# Redesigning an antibody Fv against RraB

The target is the ribonuclease E inhibitor RraB from Caulobacteraceae: MSVFELNADVLAKLAASGADMISVRPVDFSVVFPDQEAAEAFAFLVRAKGFTTSIRRGDEDTASWDVTATLPLSPTCEAITIVELELEGMANPYGGQTDGWGFMRTMASSNQNT

The starting Fv, numbered sequentially along each chain: VH: QVQLQESGPGLVKPSETLSLTCTVSGGFISGAGVRWGWIRQPPGKGLEWIGSIRNRRNTYYNPSLKSRVTISVDTSKNQFSLKMNSMTAADTAVYYCARQDPSVIKDPPDYIVYPFVYWGQGTLVTVSS VL: QSALTQPPSVSGAPGQRVAISCTGSSANIGAGSYVHWYQQLPRTAPKLLIYGNNNRPSGVPDRFSGSQSGTSASLVITGLQPEDEADYFCQSFDSSLKARVFGTGTKVTVL

Folding the sequences together gives this model.
């Protein structure tokens, strides 16, 4: 199943649950790196493309570093998929990979994708 | 409102493969930062982490079990699954699925921790000849 | 021996204070790995009680508190209630085992 098809399934379920799928809103994209220098380099790169970023350590993977890249967009399947693939391409040279997306991931809430 | 429910056989013969499925409702498997795990508990004993999966594809296994465990996701069914090969009587346990939610701990630098926040009801798997 | 060790049982009368230790090592709690606590009522799934050493999720009474010092963590229950009779497990990450590890478990009995 392609990335587009996987995202379409998620977005269809969000729409069915009553989520607003039309308004522009901050969308969080998570990208994980093996070291801090890689995460910082990636964060610098994507900030130049209009993302806001935050960098955090994860305790379950020694040297694991999470970058949350946030961009306001209307959460269509095409828009989400294009951004996710672009972030993957920018992350790969630094050993990074995407780790999902959602709305308002930066809150202390556990329901970003629900 | 997130709910998890394990399903699969309650009885497995020695040397066979256990196959369990966790169905997620009130939430979606794809999502930033959440992890999906399997934990087991032999009757009257403690808890053992089996493994977790994130981003539909990145797996983390307890190294003591890694050689015989596979965890996978089916996003179209909103399910994730456990396969465990070569079952023995020592594998008799209640098997739980769980969702791990990220929480930020403010520290320089900030940490993300992943406690097991939502648990299924558990399903007993007995390995018997 | 287990990576995280807890006393097998503790007991107290209603209204009293009980404490549950979780003894780890330099490979887990002593390395800065955070401790989570789970309550398991009889014949039920575990429930998150404390995360990140000392944080209570919404809905957990403030008579439950957690702390960490050195290579050990502690869960304290004040004002012990009959419904607190359960098994309690600490949980952390162990860098030597590269695994999430649960403590040996403590049965709390309310007298």
């Amino acid at each position: 199943m392609s990335v587009f098809e996987l995202n379409a399934d998620v977005l269809a379920k969000l729409a069915a649950s009553g989520a607003d799928m039309i308004s522009v809103r901050p969308v969080d994209f998570s990208v994980v790196f093996p070291d801090q220098e890689a995460a910082e380099a990636f964060a610098f790169l994507v900030r130049a493309k209009g993302f806001t970023t935050s960098i955090r350590r994860g305790d379950e993977d020694t040297a694991s570093w999470d970058v949350t890249a946030t961009l306001p967009l209307s959460p269509t399947c095409e828009a989400i998929t294009i951004v996710e693939l672009e972030l993957e391409g920018m992350a790969n040279p630094y050993g990074g990979q995407t780790d999902g997306w959602g709305f308002m991931r930066t809150m202390a809430s556990s329901n970003q994708n629900t | 409102q997130v709910q998890l429910q394990e399903s699969g056989p309650g009885l497995v013969k020695p040397s066979e493969t256990l196959s369990l499925t966790c169905t997620v409702s009130g939430g979606f498997i794809s999502g930033a930062g959440v992890r999906w795990g399997w934990i087991r508990q032999p009757p009257g004993k403690g808890l053992e982490w089996i493994g977790s999966i994130r981003n539909r594809r990145n797996t983390y296994y307890n190294p003591s079990l890694k050689s015989r465990v596979t965890i996978s996701v089916d996003t179209s069914k909103n399910q994730f699954s456990l396969k465990m090969n070569s079952m023995t009587a020592a594998d008799t346990a209640v098997y739980y699925c769980a969702r791990q939610d990220p929480s930020v701990i403010k520290d320089p630098p900030d940490y993300i921790v992943y406690p097991f926040v939502y648990w299924g009801q558990g399903t007993l798997v007995t390995v018997s000849s | 021996q287990s990576a995280l060790t807890q006393p097998p049982s503790v007991s107290g009368a209603p209204g009293q204070r009980v404490a549950i230790s979780c003894t780890g090592s330099s490979a887990n709690i002593g390395a800065g790995s955070y401790v989570h606590w789970y309550q398991q009522l009889p014949r039920t799934a575990p429930k998150l009680l404390i995360y990140g050493n000392n944080n209570r999720p919404s809905g957990v009474p403030d008579r439950f508190s957690g702390s960490q010092s050195g290579t050990s963590a502690s869960l304290v229950i004040t004002g012990l209630q009959p419904e607190d009779e359960a098994d309690y497990f600490c949980q952390s990450f162990d860098s030597s085992l590269k695994a999430r590890v649960f403590g040996t478990g403590t049965k709390v009995t309310v007298l």

All structures and binding outcomes here are computed, and none has been measured.

## Trial 1: VH G27->R/F28->M and VL F93->Y

VH F28 rests against target K13 and VL F93 against target E60, while VH G27 has no steady contact. What does G27->R/F28->M/F93->Y do to target engagement?

Prediction: Probably weaker engagement, so the starting design stays.

The variant cannot be placed reliably on RraB, leaving no new contacts to explain the loss.

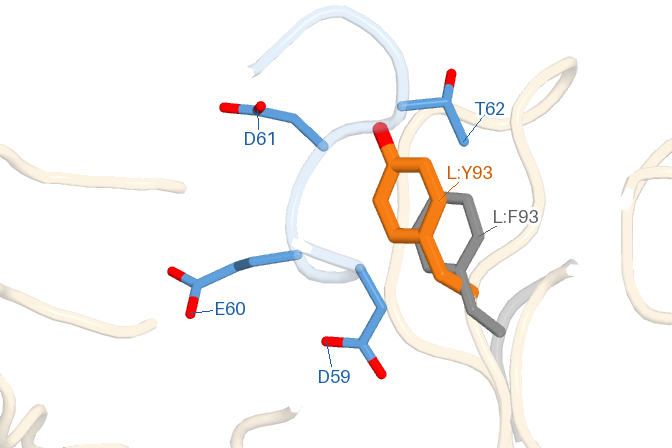
VL F93->Y near target D59, E60 and D61, with the old side chain gray, the new one orange and target residues blue. These views use one predicted model apiece and draw its polar contacts as dashes; the discussion ignores those that don't recur across predictions.

## Trial 2: VH F28->I/V104->Q and VL R100->H

VH F28 touches target K13, VH V104 touches target R56, and VL R100 has no regular partner. Might F28->I/V104->Q/R100->H bind more poorly?

Prediction: Yes, much poorer binding is expected.

No dependable complex emerges. Polar glutamine may pack less well than valine along target R56, though any of the substitutions could be responsible.

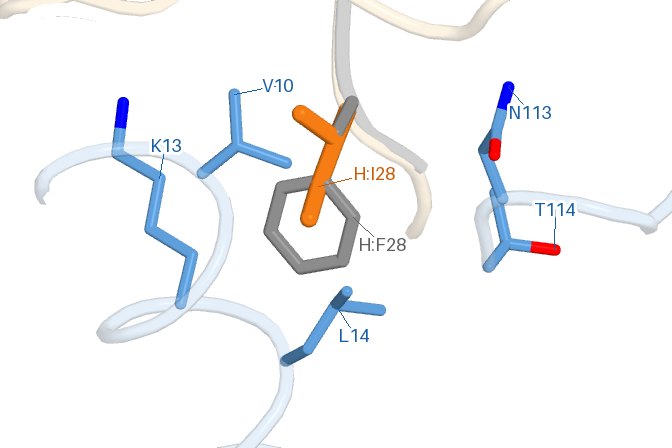
VH F28->I near target V10, K13 and L14.

## Trial 3: VH N55->K/Y111->N/V113->K

VH N55 hydrogen-bonds to the target's T98 backbone and touches its D99. VH Y111 lies against target R57 and D59, and VH V113 grazes that aspartate. True or false: N55->K/Y111->N/V113->K costs binding?

Prediction: True, much of the modelled binding is lost.

The new contacts are uncertain. Asparagine and lysine may deprive CDR-H3 of useful nonpolar surface.

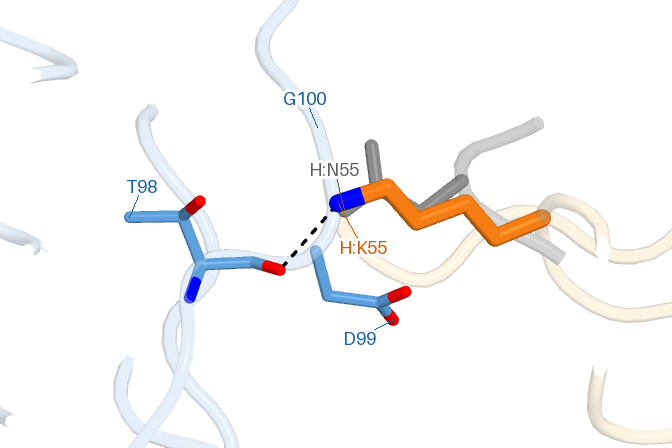
VH N55->K near target T98, D99 and G100.

## Trial 4: VH G33->I/P109->K and VL F93->Y

VH G33 brushes target D99, VH P109 sits against target W65, and VL F93 meets target E60. How does G33->I/P109->K/F93->Y affect engagement?

Prediction: Probably far weaker engagement.

No clear binding geometry appears. Glycine and proline both influence backbone shape, so replacing them may distort the loops.

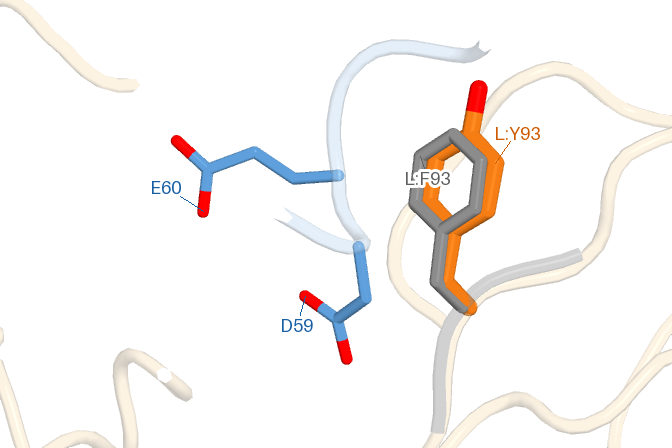
VL F93->Y beside target D59 and E60.

## Trial 5: VH G31->L/R54->G/R99->S

VH R54 forms a salt bridge with target D99, whereas VH G31 and R99 lack steady target contacts. Should we expect poorer binding from G31->L/R54->G/R99->S?

Prediction: Yes, predicted binding falls sharply.

The Fv's placement is unresolved. Glycine cannot form the salt bridge, which plausibly contributes.

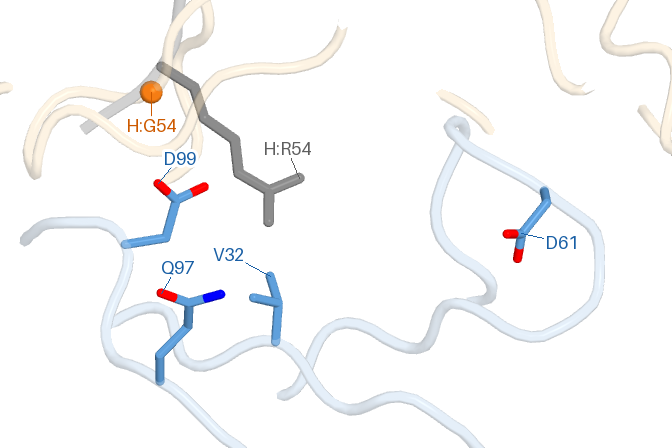
VH R54->G near target V32, Q97 and D99.

## Trial 6: VH G31->L/R54->Y/Y111->W

VH R54 pairs with target D99, VH Y111 contacts target R57 and D59, and VH G31 has no lasting partner. True or false: G31->L/R54->Y/Y111->W weakens binding?

Prediction: True, and the expected loss is large.

No trustworthy arrangement results. Tyrosine, like glycine, removes the charge at VH 54, but both variants also carry G31->L, so the cause is ambiguous.

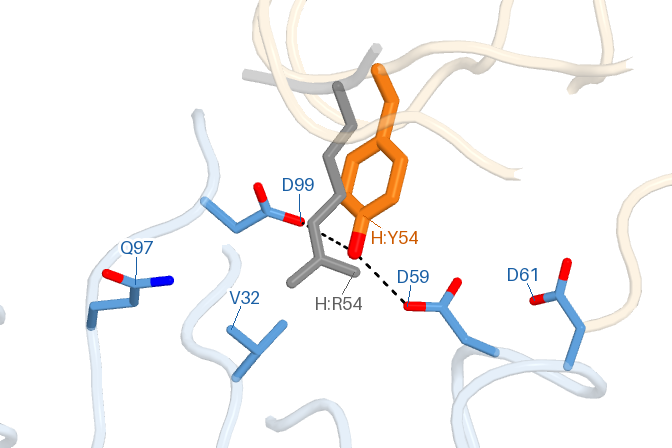
VH R54->Y near target D59, D61 and D99.

## Trial 7: VH G31->F/Y111->W/V113->A

VH Y111 leans on target R57 and D59, VH V113 skims the latter, and VH G31 makes no consistent contact. What follows for engagement from G31->F/Y111->W/V113->A?

Prediction: Probably much weaker engagement. The start remains the best design so far.

The modelled contacts are too uncertain to interpret. Bulk at VH 31 and tryptophan at VH 111 recur in losing variants and may fit poorly.

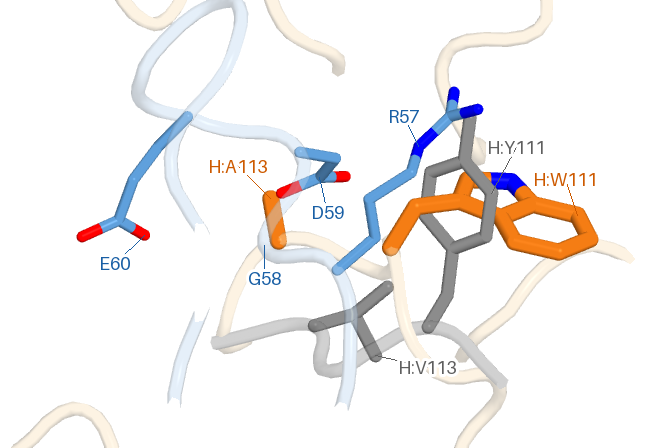
VH Y111->W/V113->A beside target R57, G58, D59 and E60.

## Trial 8: VH S30->A/A32->F/N55->Q

VH S30 grazes target V10, and VH A32 touches target G100 and W101. VH N55 contacts the target's T98 backbone and D99. Might S30->A/A32->F/N55->Q bind more poorly?

Prediction: No, it is expected to bind better, and becomes the best design so far.

VH F32 lies against target D28, W101 and G102, and VH A30 meets target V10. VH Q55 gives up the hydrogen bond to T98 and only brushes target G100 and W101. The Fv shifts, adding contacts that include a hydrogen bond from VH N58 to target D99, while VH I112 leaves target D66.

A glycine-rich strand plausibly offers room for a flat aromatic ring, although F32's contribution is not isolated.

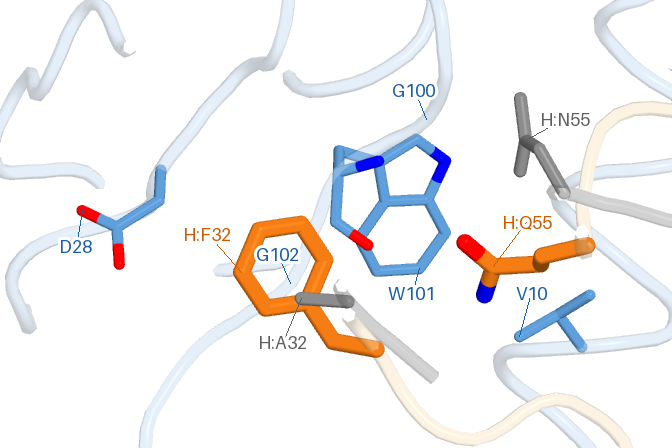
VH A32->F/N55->Q near target D28, G100, W101 and G102.

## Trial 9: VH F28->K/R57->Y/Y111->L

VH F28 now touches target K13 and L14, and VH R57 just reaches target V3. VH Y111 rests on and hydrogen-bonds to target R57. True or false: F28->K/R57->Y/Y111->L sacrifices binding?

Prediction: True, computed binding drops steeply.

No reliable complex forms in the model. Repulsion between the new lysine and target K13 is one possible cause.

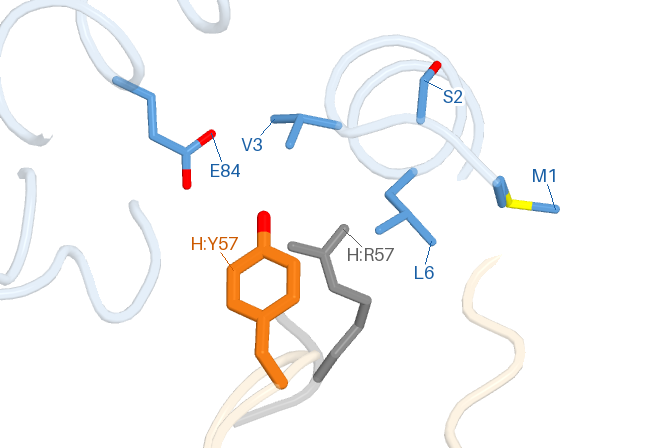
VH R57->Y near target V3, L6 and E84.

## Trial 10: VH R35->G/Y60->N/P109->V

VH R35 and Y60 both contact target E60, the arginine through a salt bridge. VH P109 meets target W65. How does engagement respond to R35->G/Y60->N/P109->V?

Prediction: It probably weakens greatly, so the trial 8 design stays.

The variant's position is unclear. Shortening two partners of target E60 together may leave it poorly held.

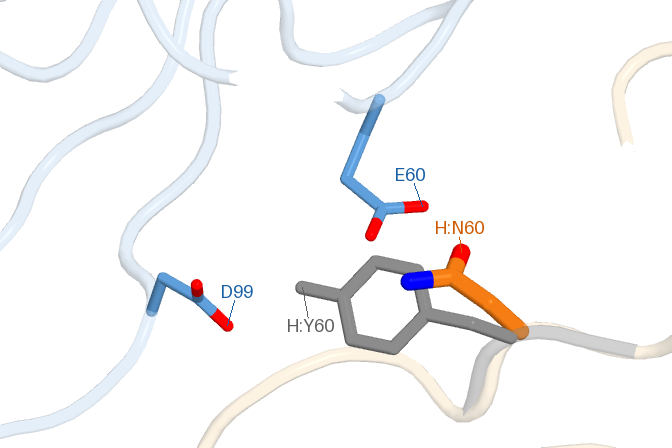
VH Y60->N near target E60 and D99.

## Trial 11: VH F28->L and VL N54->S/F93->V

VH F28 contacts target K13 and L14, VL F93 spans target D59, E60 and D61, and VL N54 has no steady partner. Is F28->L/N54->S/F93->V likely to bind more poorly?

Prediction: No, better binding is expected, and all three substitutions carry forward.

VH L28 keeps target K13, VL V93 keeps target D59, and VL S54 remains unengaged. As the Fv moves, target E60 gains a salt bridge with VH R54 and contact with VH Y114, but loses its bridge to VL R100. The VH A30 packing and VH N58 hydrogen bond also disappear.

Smaller hydrophobic side chains may let the Fv settle differently, but these exchanges do not clearly explain the gain.

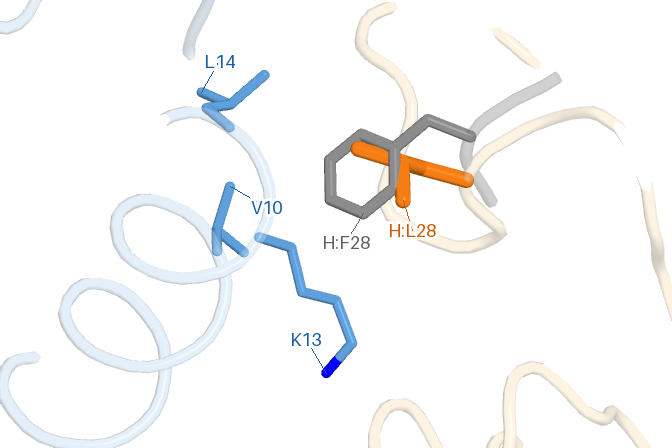
VH F28->L beside target V10, K13 and L14.

## Trial 12: VH F32->E/V104->S and VL R56->T

VH F32 covers target D28, S30 and G100 through G102. VH V104 touches target R56, while VL R56 lacks a stable contact. True or false: F32->E/V104->S/R56->T reduces binding?

Prediction: True, a large loss is expected.

New contacts cannot be assigned with confidence. Glutamate removes the ring and would put negative charge near target D28, both plausible penalties.

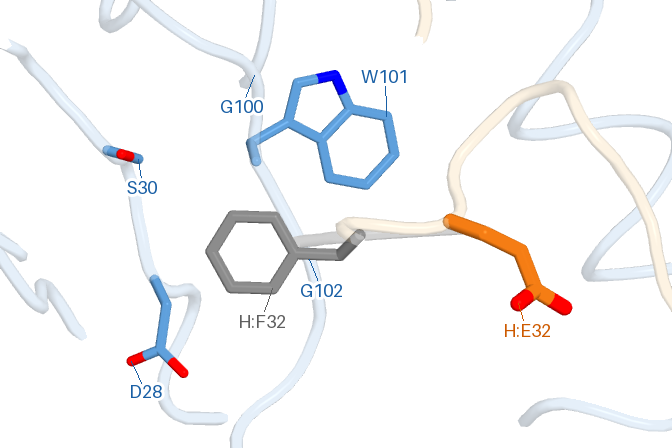
VH F32->E near target D28, S30 and W101.

## Trial 13: VH N58->S/Y111->D/V113->H

VH N58 lightly touches target Q97, T98 and D99. VH Y111 lies on target R57, and VH V113 grazes target D59. What does N58->S/Y111->D/V113->H mean for engagement?

Prediction: Probably far weaker engagement. Trial 11 remains the best design so far.

The complex is poorly defined. Aspartate might seem suited to target R57, but it offers little packing surface and may repel neighboring D59.

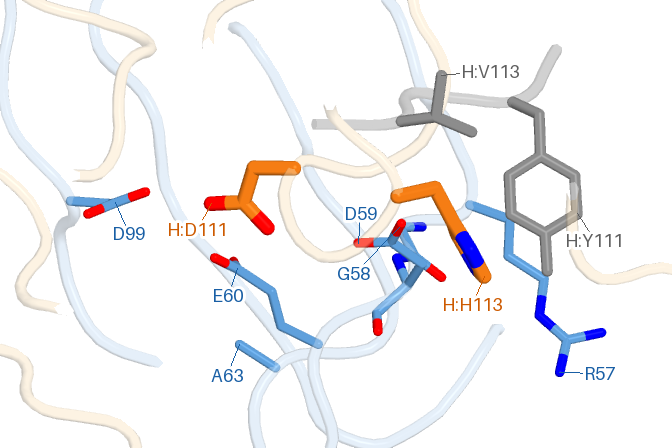
VH Y111->D/V113->H near target R57, D59 and E60.

## Trial 14: VH N58->I/Y111->L/V113->I

Again, VH N58 skims target Q97 through D99, VH Y111 contacts target R57, and VH V113 brushes target D59. Might N58->I/Y111->L/V113->I bind more poorly?

Prediction: No, predicted binding improves, and the substitutions are kept.

VH I58 nestles against target V32, Q97 and D99. VH L111 contacts target R57 and D59, and VH I113 also presses on D59. With a shift of the Fv, VH R54 trades its salt bridge to target E60 for one to D66, and VH R56 gains a backbone hydrogen bond with target D99. VH R35 loses a bridge to that aspartate, and VH Y114 leaves target E60.

The aliphatic side chains probably turn glancing contacts into closer packing. Y111->L also appears in the losing trial 9, so its context seems to matter.

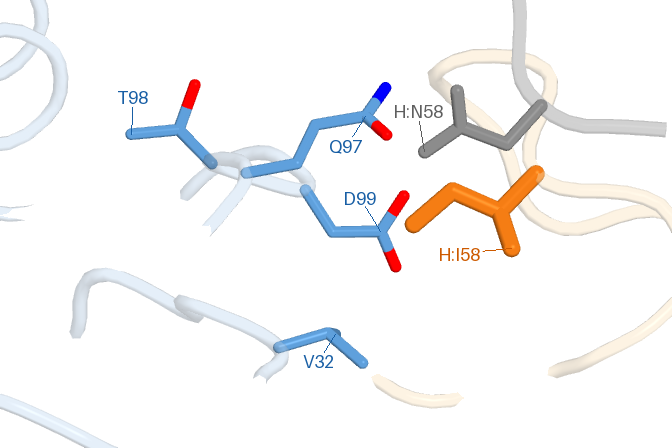
VH N58->I beside target V32, Q97, T98 and D99.

## The final design

Trial 14 gives the best design overall, with a confidently modelled interface and far better predicted binding than the start. It carries VH F28->L/S30->A/A32->F/N55->Q/N58->I/Y111->L/V113->I and VL N54->S/F93->V.

Its sequence: VH: QVQLQESGPGLVKPSETLSLTCTVSGGLIAGFGVRWGWIRQPPGKGLEWIGSIRQRRITYYNPSLKSRVTISVDTSKNQFSLKMNSMTAADTAVYYCARQDPSVIKDPPDLIIYPFVYWGQGTLVTVSS VL: QSALTQPPSVSGAPGQRVAISCTGSSANIGAGSYVHWYQQLPRTAPKLLIYGNSNRPSGVPDRFSGSQSGTSASLVITGLQPEDEADYFCQSVDSSLKARVFGTGTKVTVL

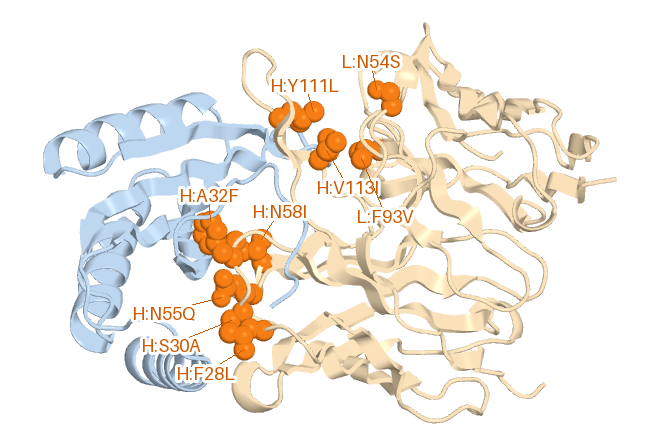
The final complex, with RraB pale blue, the Fv pale orange and side chains that differ from the start as orange spheres.

## What RraB wants from a binder

Substitutions always come in threes here, so each position's preference is an inference. The predictions favor an aromatic ring at VH 32 over target G100 through G102, leucine at VH 28 against target K13 and L14, and isoleucine at VH 58 beside target V32. Along target R56 through E60, they favor aliphatic side chains at VH 104, 111, 112 and 113 and VL 93, with backbone hydrogen bonds from VH D110 and I112.

They also favor arginines facing the target's acids: VH R35 with E60, VH R54 with D66 and D99, VH R56 with E84, and VL R100 with D59 and E60.

The predictions disfavor combinations that remove VH R35, R54 or P109, enlarge VH G31 or G33, put charge at VH 28 or 32, or make VH 104, 111 or 113 more polar. Tryptophan at VH 111 and tyrosine at VL 93 likewise appear only in losing variants. Even this highly charged surface seems to reward well-fitted nonpolar side chains alongside its salt bridges.